Substitutions in a nanobody directed at a Pasteurellaceae acylphosphatase

Target, acylphosphatase from Pasteurellaceae: MLKKQFIVYGLVQGVGFRYFTWKTAMQIGVKGYVRNRDDGSVEVVAVGSTTQLAQLHTWLTQGPRTASVEQVIEQEYADSREFTDFSVRY

Starting binder, a nanobody (VHH) of 118 residues: QGQLVESGGGLVQPGGSLRLSCADAGDTFSNTLHAWYRQAPGKERELVARIDSKGSTVYADFVKGRFTISRDNAKSTLYLQMNSLKPEDTAMYYCARYRLRPRGRAYWGQGTRVTVSA

The site comprised target strand residues Tyr9 to Leu11, Ser68, Glu70, Gln71 and Ile73, loop residues Gln13 to Val15, Asp38, Asp39, Arg65 to Ala67 and Tyr90, and the helical Arg18. Numbering is sequential along each chain and follows no antibody scheme.

In the starting binder, framework residues Tyr37 and Leu47 met the target loop from Gln13 to Val15, while Glu44 and Asp61 formed salt bridges with target Arg18 and Arg65, respectively. CDR1 touched target Leu11, CDR2 faced the loop from Arg65 to Ala67, and CDR3 lay against Tyr9, Gly10 and Glu70.

All structures and effects on binding described here were computed, and none was measured. Each round applied its substitutions to the best design so far, called the parent.

In round 1, p.Arg50Gly in CDR2 gave a large predicted loss of affinity. Binder Arg50 had hydrogen-bonded to the backbone of target Arg65, Thr66 and Ala67, and the variant could not be placed reliably on the target. Arginine can donate hydrogen bonds to several carbonyls at once, so removing the side chain probably removed an anchor on this loop.

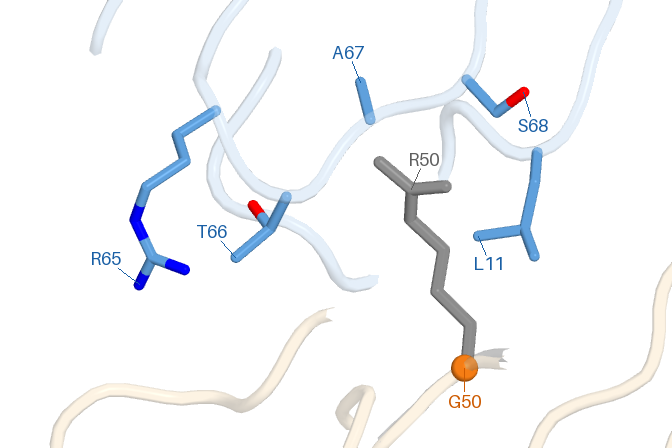
The p.Arg50Gly variant laid onto the parent's pose, with the old side chain gray, the new residue orange, and target Leu11 and Arg65 to Ser68 blue. Only one of the repeated predictions is pictured each time, with dashes for its possible hydrogen bonds; the text goes by what most predictions agree on, which may be fewer bonds.

Round 2 introduced p.Leu100Lys in CDR3, and predicted affinity was higher. Both side chains rested against target Glu70. Lysine keeps a hydrocarbon stem and adds a positive charge, which may have suited this acidic neighbour, although no salt bridge was seen. The variant became the parent.

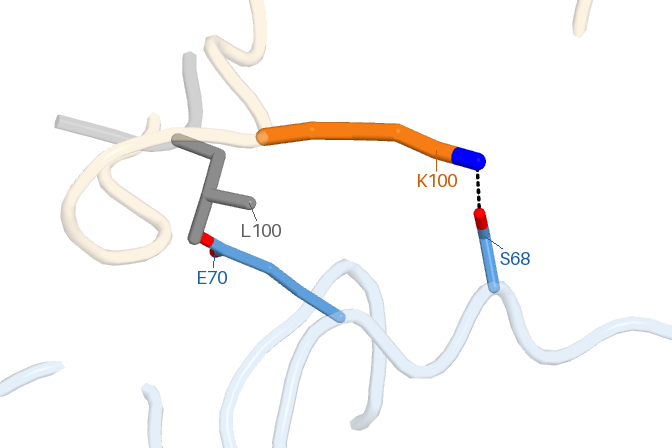
The substitution p.Leu100Lys beside target Ser68 and Glu70.

In round 3, p.Ser30Thr in CDR1 was predicted to be harmless, with no clear gain. Neither residue made lasting contact with the target, so the added methyl group presumably had little to act on. The parent kept Ser30.

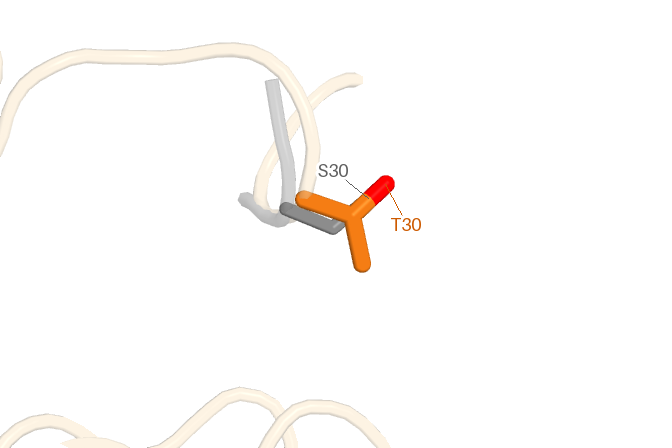
The substitution p.Ser30Thr, with no target residue near enough to draw.

The CDR3 substitution of round 4, p.Tyr98Glu, was predicted to be very damaging. Binder Tyr98 had covered target Gly10 and Leu11 and hydrogen-bonded to the Gly10 backbone. Glutamate kept only the Leu11 contact, and binder Tyr37 lost its hydrogen bond to the target Gln13 backbone. A carboxylate was probably a poor replacement for a ring on this largely nonpolar patch, with target Glu70 nearby.

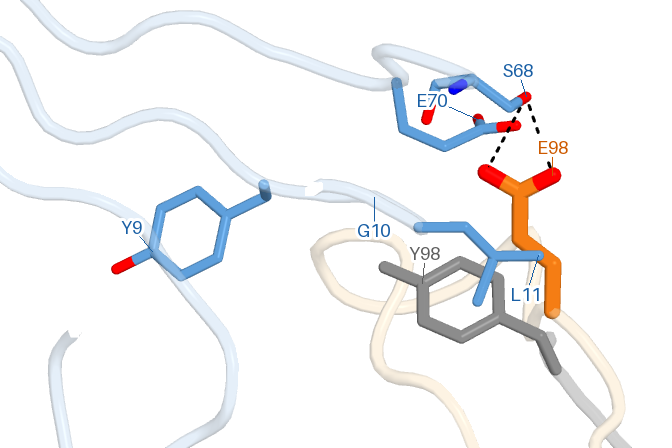
The substitution p.Tyr98Glu with target Tyr9, Gly10, Leu11, Ser68 and Glu70.

With p.Leu33His in CDR1, the round 5 variant was predicted to bind worse. Leucine had packed against target Leu11, whereas histidine only brushed target Ser68 and Glu70. The polar ring apparently offered little in return for the hydrophobic contact, and Leu33 stayed.

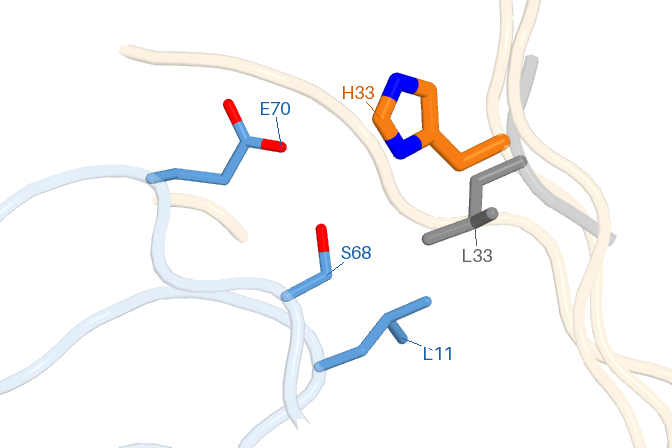
The substitution p.Leu33His near target Leu11, Ser68 and Glu70.

Round 6 tested p.Arg50Gln/p.Arg103Asn, and predicted affinity was far lower. In the parent, Arg50 had bonded to the backbone of target Arg65 to Ala67 and leaned on Ser68, while Arg103 in CDR3 lay against target Tyr9. The variant yielded no dependable binding arrangement, and the loss could not be divided between the substitutions.

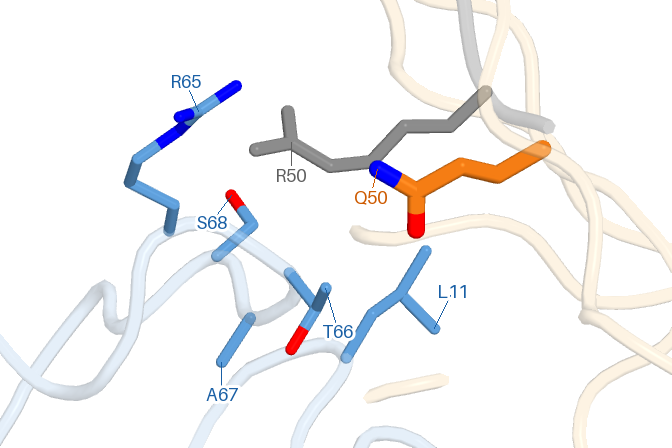
The substitution p.Arg50Gln with target Leu11 and Arg65 to Ser68.

In round 7, p.Arg50Leu/p.Lys100Tyr produced a large predicted loss. The parent's Arg50 had held the target loop and its Lys100 had touched target Glu70, but the variant's placement was too uncertain to assign contacts. A leucine side chain cannot donate hydrogen bonds, which offered a plausible cause, though the tyrosine may also have contributed.

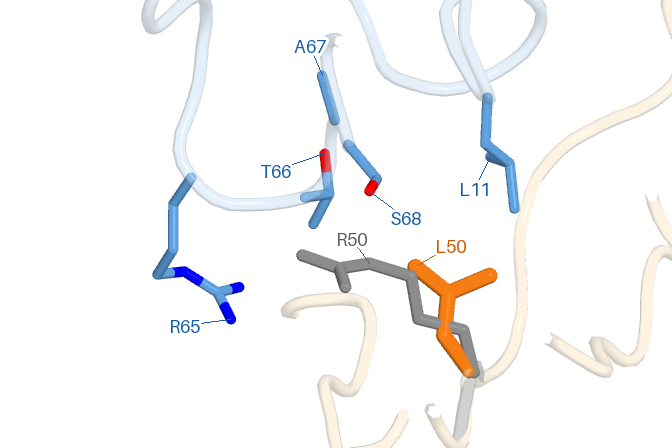
The substitution p.Arg50Leu laid onto the parent's pose, with target Leu11 and Arg65 to Ser68.

Round 8 brought p.Ala35Leu in CDR1, which was predicted to be very harmful. Alanine had only grazed target Leu11, and leucine packed against it. Binder Tyr37 gained contact with target Gly14 and binder Tyr98 a hydrogen bond to the target Leu11 backbone, but binder Leu33 lost its packing on Leu11. The added contacts did not explain the result; crowding around Leu11 was one possibility.

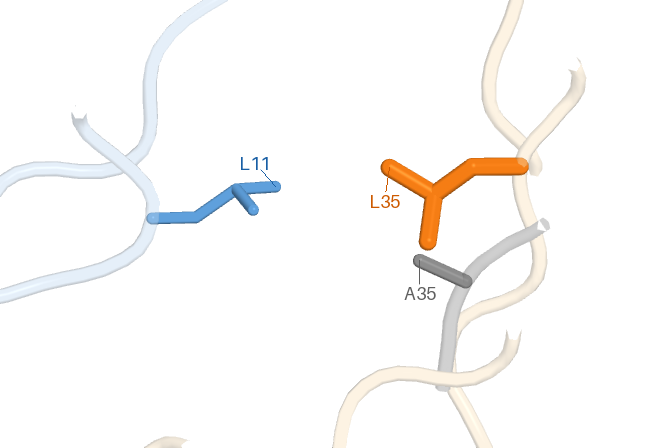
The substitution p.Ala35Leu next to target Leu11.

Round 9 repeated p.Arg50Gly, now in the parent carrying Lys100, and the variant was predicted to bind far worse. Arginine's bonds to the target loop backbone and its contact with target Ser68 gave way to an unreliable model of the complex. Lys100 evidently did not compensate.

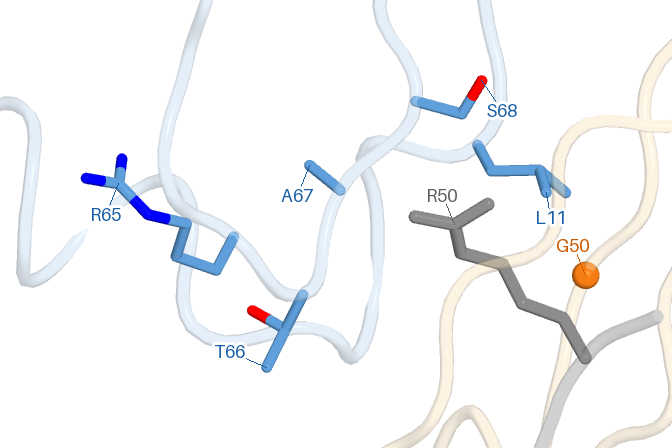
The substitution p.Arg50Gly with target Leu11 and Arg65 to Ser68.

In round 10, p.Leu33Val lowered predicted affinity. Valine scarcely reached target Leu11, against which leucine had packed, and the hydrogen bonds from binder Tyr37 and Arg50 to the backbones of target Gln13 and Arg65, respectively, disappeared. The shorter side chain may have let the surrounding interface shift.

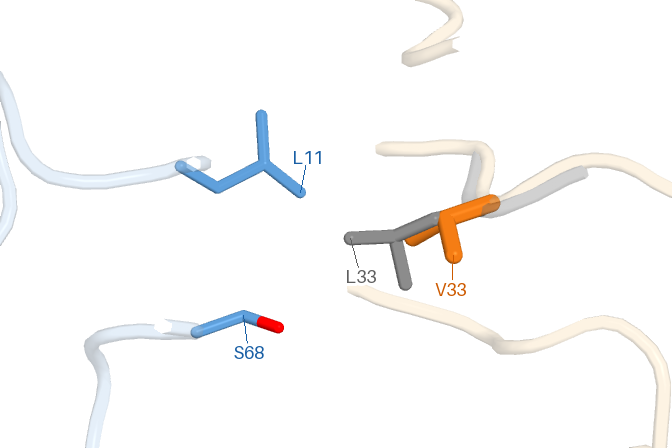
The substitution p.Leu33Val near target Leu11 and Ser68.

For round 11, p.Lys100Arg left predicted affinity about the same. Arginine lay against target Glu70 as lysine had, suggesting that either long, basic side chain suited the position. The parent retained Lys100.

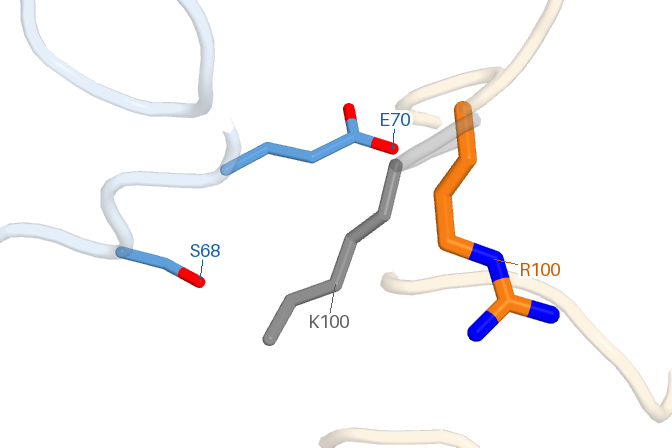
The substitution p.Lys100Arg beside target Ser68 and Glu70.

Round 12 placed p.Val58Phe in CDR2, with a large predicted loss. Valine had sat against target Thr66, and no trustworthy complex emerged with phenylalanine. The ring was probably too bulky for the space beside the target loop that binder Arg50, Tyr59 and Asp61 also engaged.

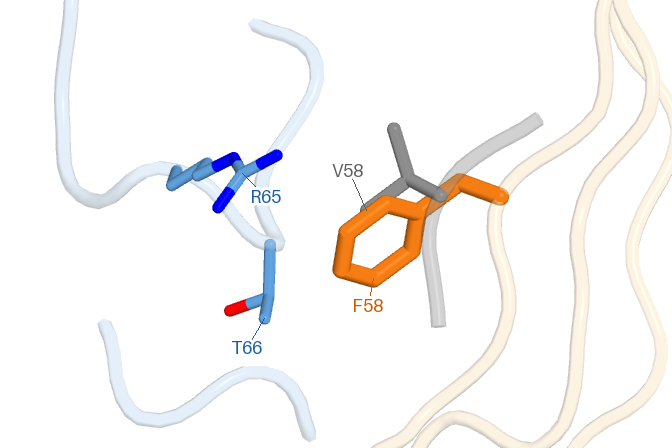
The substitution p.Val58Phe with target Arg65 and Thr66.

In round 13, p.Gly104His in CDR3 was predicted to be advantageous. Glycine had made only glancing contact with target Tyr9 and Glu70, whereas histidine packed against Tyr9 and hydrogen-bonded to target Gln71. A ring capable of both interactions apparently outweighed the loss of contact between binder Lys100 and target Glu70. This variant, with Lys100 and His104, became the parent.

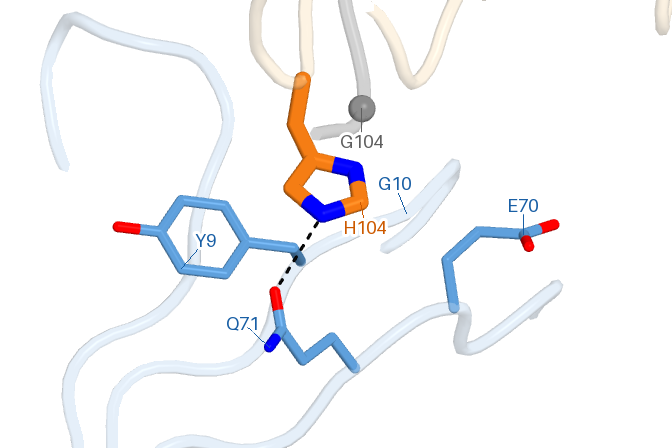
The substitution p.Gly104His with target Tyr9, Gly10, Glu70 and Gln71.

Round 14 tested p.Tyr98Phe/p.His104Asp and gave a predicted gain. Phenylalanine kept tyrosine's packing on target Gly10 and Leu11, but lacked its hydrogen bond to Gly10 and its contact with Glu70. Aspartate gave up histidine's contacts with target Tyr9 and Gln71 and formed no stable ones of its own. Elsewhere, binder Leu47 and Arg50 gained packing on target Leu11, and binder Pro102 on target Glu70, while Arg50 lost its bond to the target Arg65 backbone.

Closer packing around target Leu11 may have repaid the lost hydrogen bonds, but neither substitution could be credited alone. The new parent carried Phe98, Lys100 and Asp104.

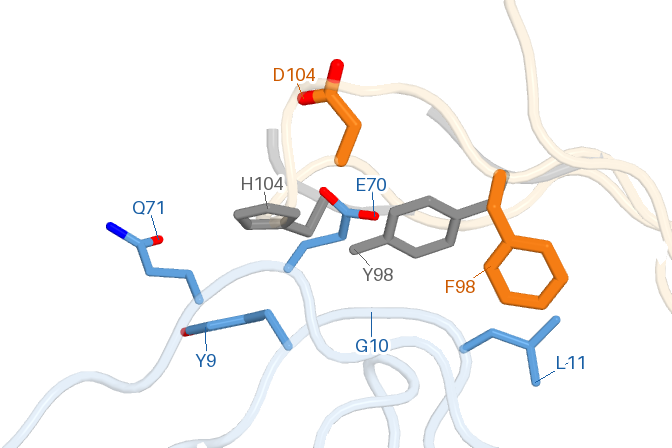
The substitutions p.Tyr98Phe/p.His104Asp with target Tyr9, Gly10, Leu11, Glu70 and Gln71.

In round 15, p.Arg103Val was predicted to be tolerated, with little change. Arginine had lain against target Tyr9 and Ile73, while valine made no persistent contact. Binder Pro102 left target Glu70, and binder Tyr37 gained packing on target Leu11. The lost contacts appeared to be minor or offset, and the parent kept Arg103.

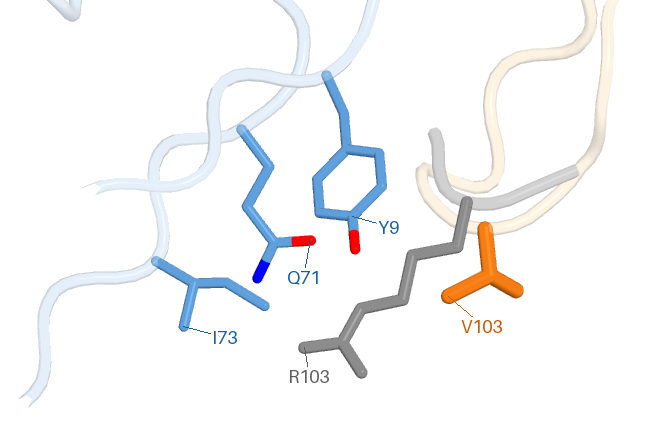
The substitution p.Arg103Val with target Tyr9, Gln71 and Ile73.

After p.Phe98Ile in round 16, predicted affinity was much lower. Isoleucine still touched target Gly10 and Leu11, but binder Pro102 lost contact with target Glu70, and binder Arg103 with target Tyr9 and Ile73. Binder Tyr37 gained packing on Leu11, and binder Arg50 regained its bond to target Arg65. Similar CDR3 contacts had been lost harmlessly in round 15, so the likelier cause was that a branched side chain fitted the strand less well than a flat ring.

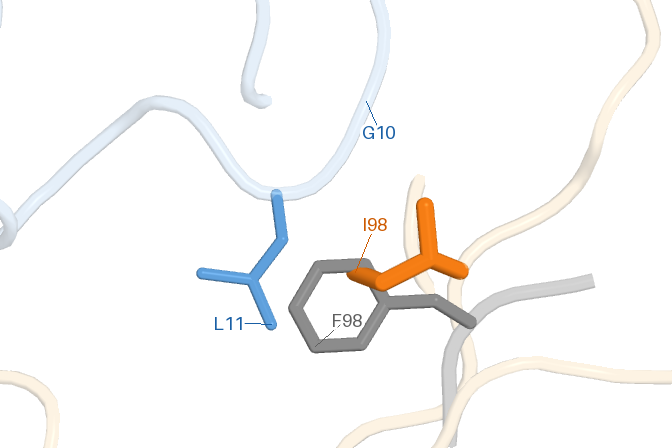
The substitution p.Phe98Ile with target Gly10 and Leu11.

The pair in round 17, p.Leu33Trp/p.Tyr59Thr, was predicted to be strongly damaging. Tryptophan lay against target Ser68 instead of Leu11, while Thr59 in CDR2 preserved tyrosine's main-chain hydrogen bond to target Arg65. Binder Phe98 lost contact with target Gly10, and binder Arg103 with target Ile73. Excess bulk at position 33 was a plausible cause, but a cost from removing the Tyr59 ring could not be excluded.

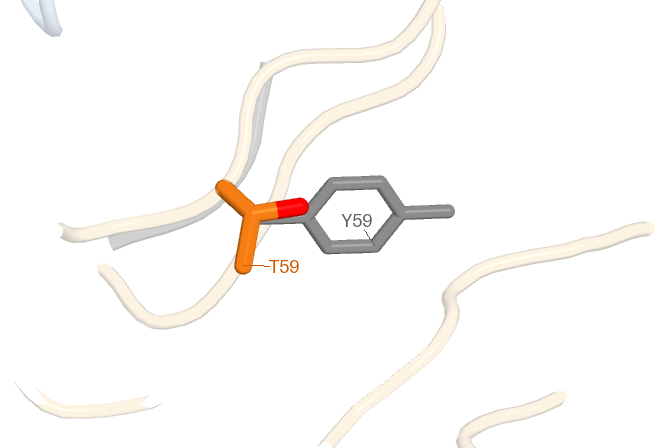
The substitution p.Tyr59Thr, with no target residue near enough to draw.

Round 18 introduced p.Leu33Ile, and the variant was predicted to bind about as well as the parent. Isoleucine exchanged leucine's packing on target Leu11 for light contact with Leu11, Ser68 and Glu70. Binder Lys100 replaced Pro102 against target Glu70, and binder Phe98 and Arg103 lost contact with target Gly10 and Ile73, respectively. These contacts did not explain the tolerance, which may have reflected isoleucine's matching size and hydrophobicity. Leu33 was retained.

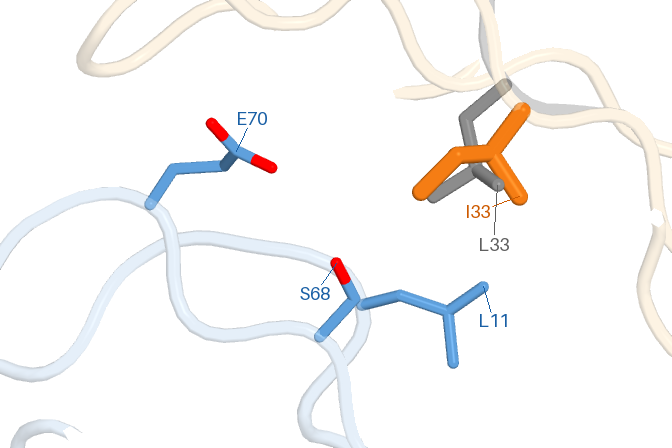
The substitution p.Leu33Ile near target Leu11, Ser68 and Glu70.

In round 19, p.His34Phe in CDR1 was predicted to be neutral. Neither residue engaged the target consistently. Binder Pro102 and Arg103 lost contact with target Glu70 and Ile73, respectively, again at no evident cost, and the parent was unchanged.

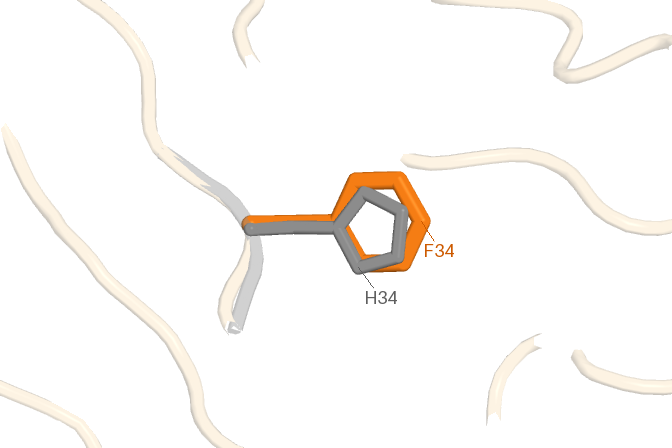
The substitution p.His34Phe, with no target residue near enough to draw.

The best design overall was the round 14 variant, which differed from the start by p.Tyr98Phe/p.Leu100Lys/p.Gly104Asp. It was predicted to bind far better than the starting nanobody, and its interface was modelled with confidence.

Final sequence: QGQLVESGGGLVQPGGSLRLSCADAGDTFSNTLHAWYRQAPGKERELVARIDSKGSTVYADFVKGRFTISRDNAKSTLYLQMNSLKPEDTAMYYCARFRKRPRDRAYWGQGTRVTVSA

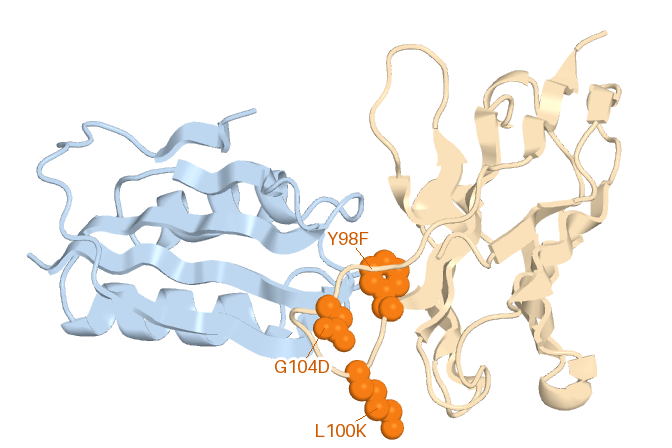
The whole final complex, with the target pale blue, the binder pale orange and the side chains that differ from the start as orange spheres.

Overall, the predictions favored a binder that hydrogen-bonded to the target backbone around Thr66 and Ala67 and surrounded target Leu11 with well-fitted nonpolar groups. This called for arginine at binder position 50, an aromatic ring at 98 over target Gly10 and Leu11, leucine or isoleucine at 33, and compact residues such as alanine at 35 and valine at 58. Binder Tyr37, Glu44, Leu47 and Asp61 supplied further hydrogen bonds and salt bridges, but were never varied.

In the rest of CDR3, the predictions favored lysine or arginine at 100, near target Glu70. Histidine at 104 was predicted to be helpful, while aspartate there was assessed only together with Phe98. Binder positions 30, 34 and 103 accepted the single substitutions tried. The changes that the predictions argued against were replacing Arg50, putting an acidic or branched residue at 98, using a shorter or polar residue at 33, and adding bulk at 35 or 58.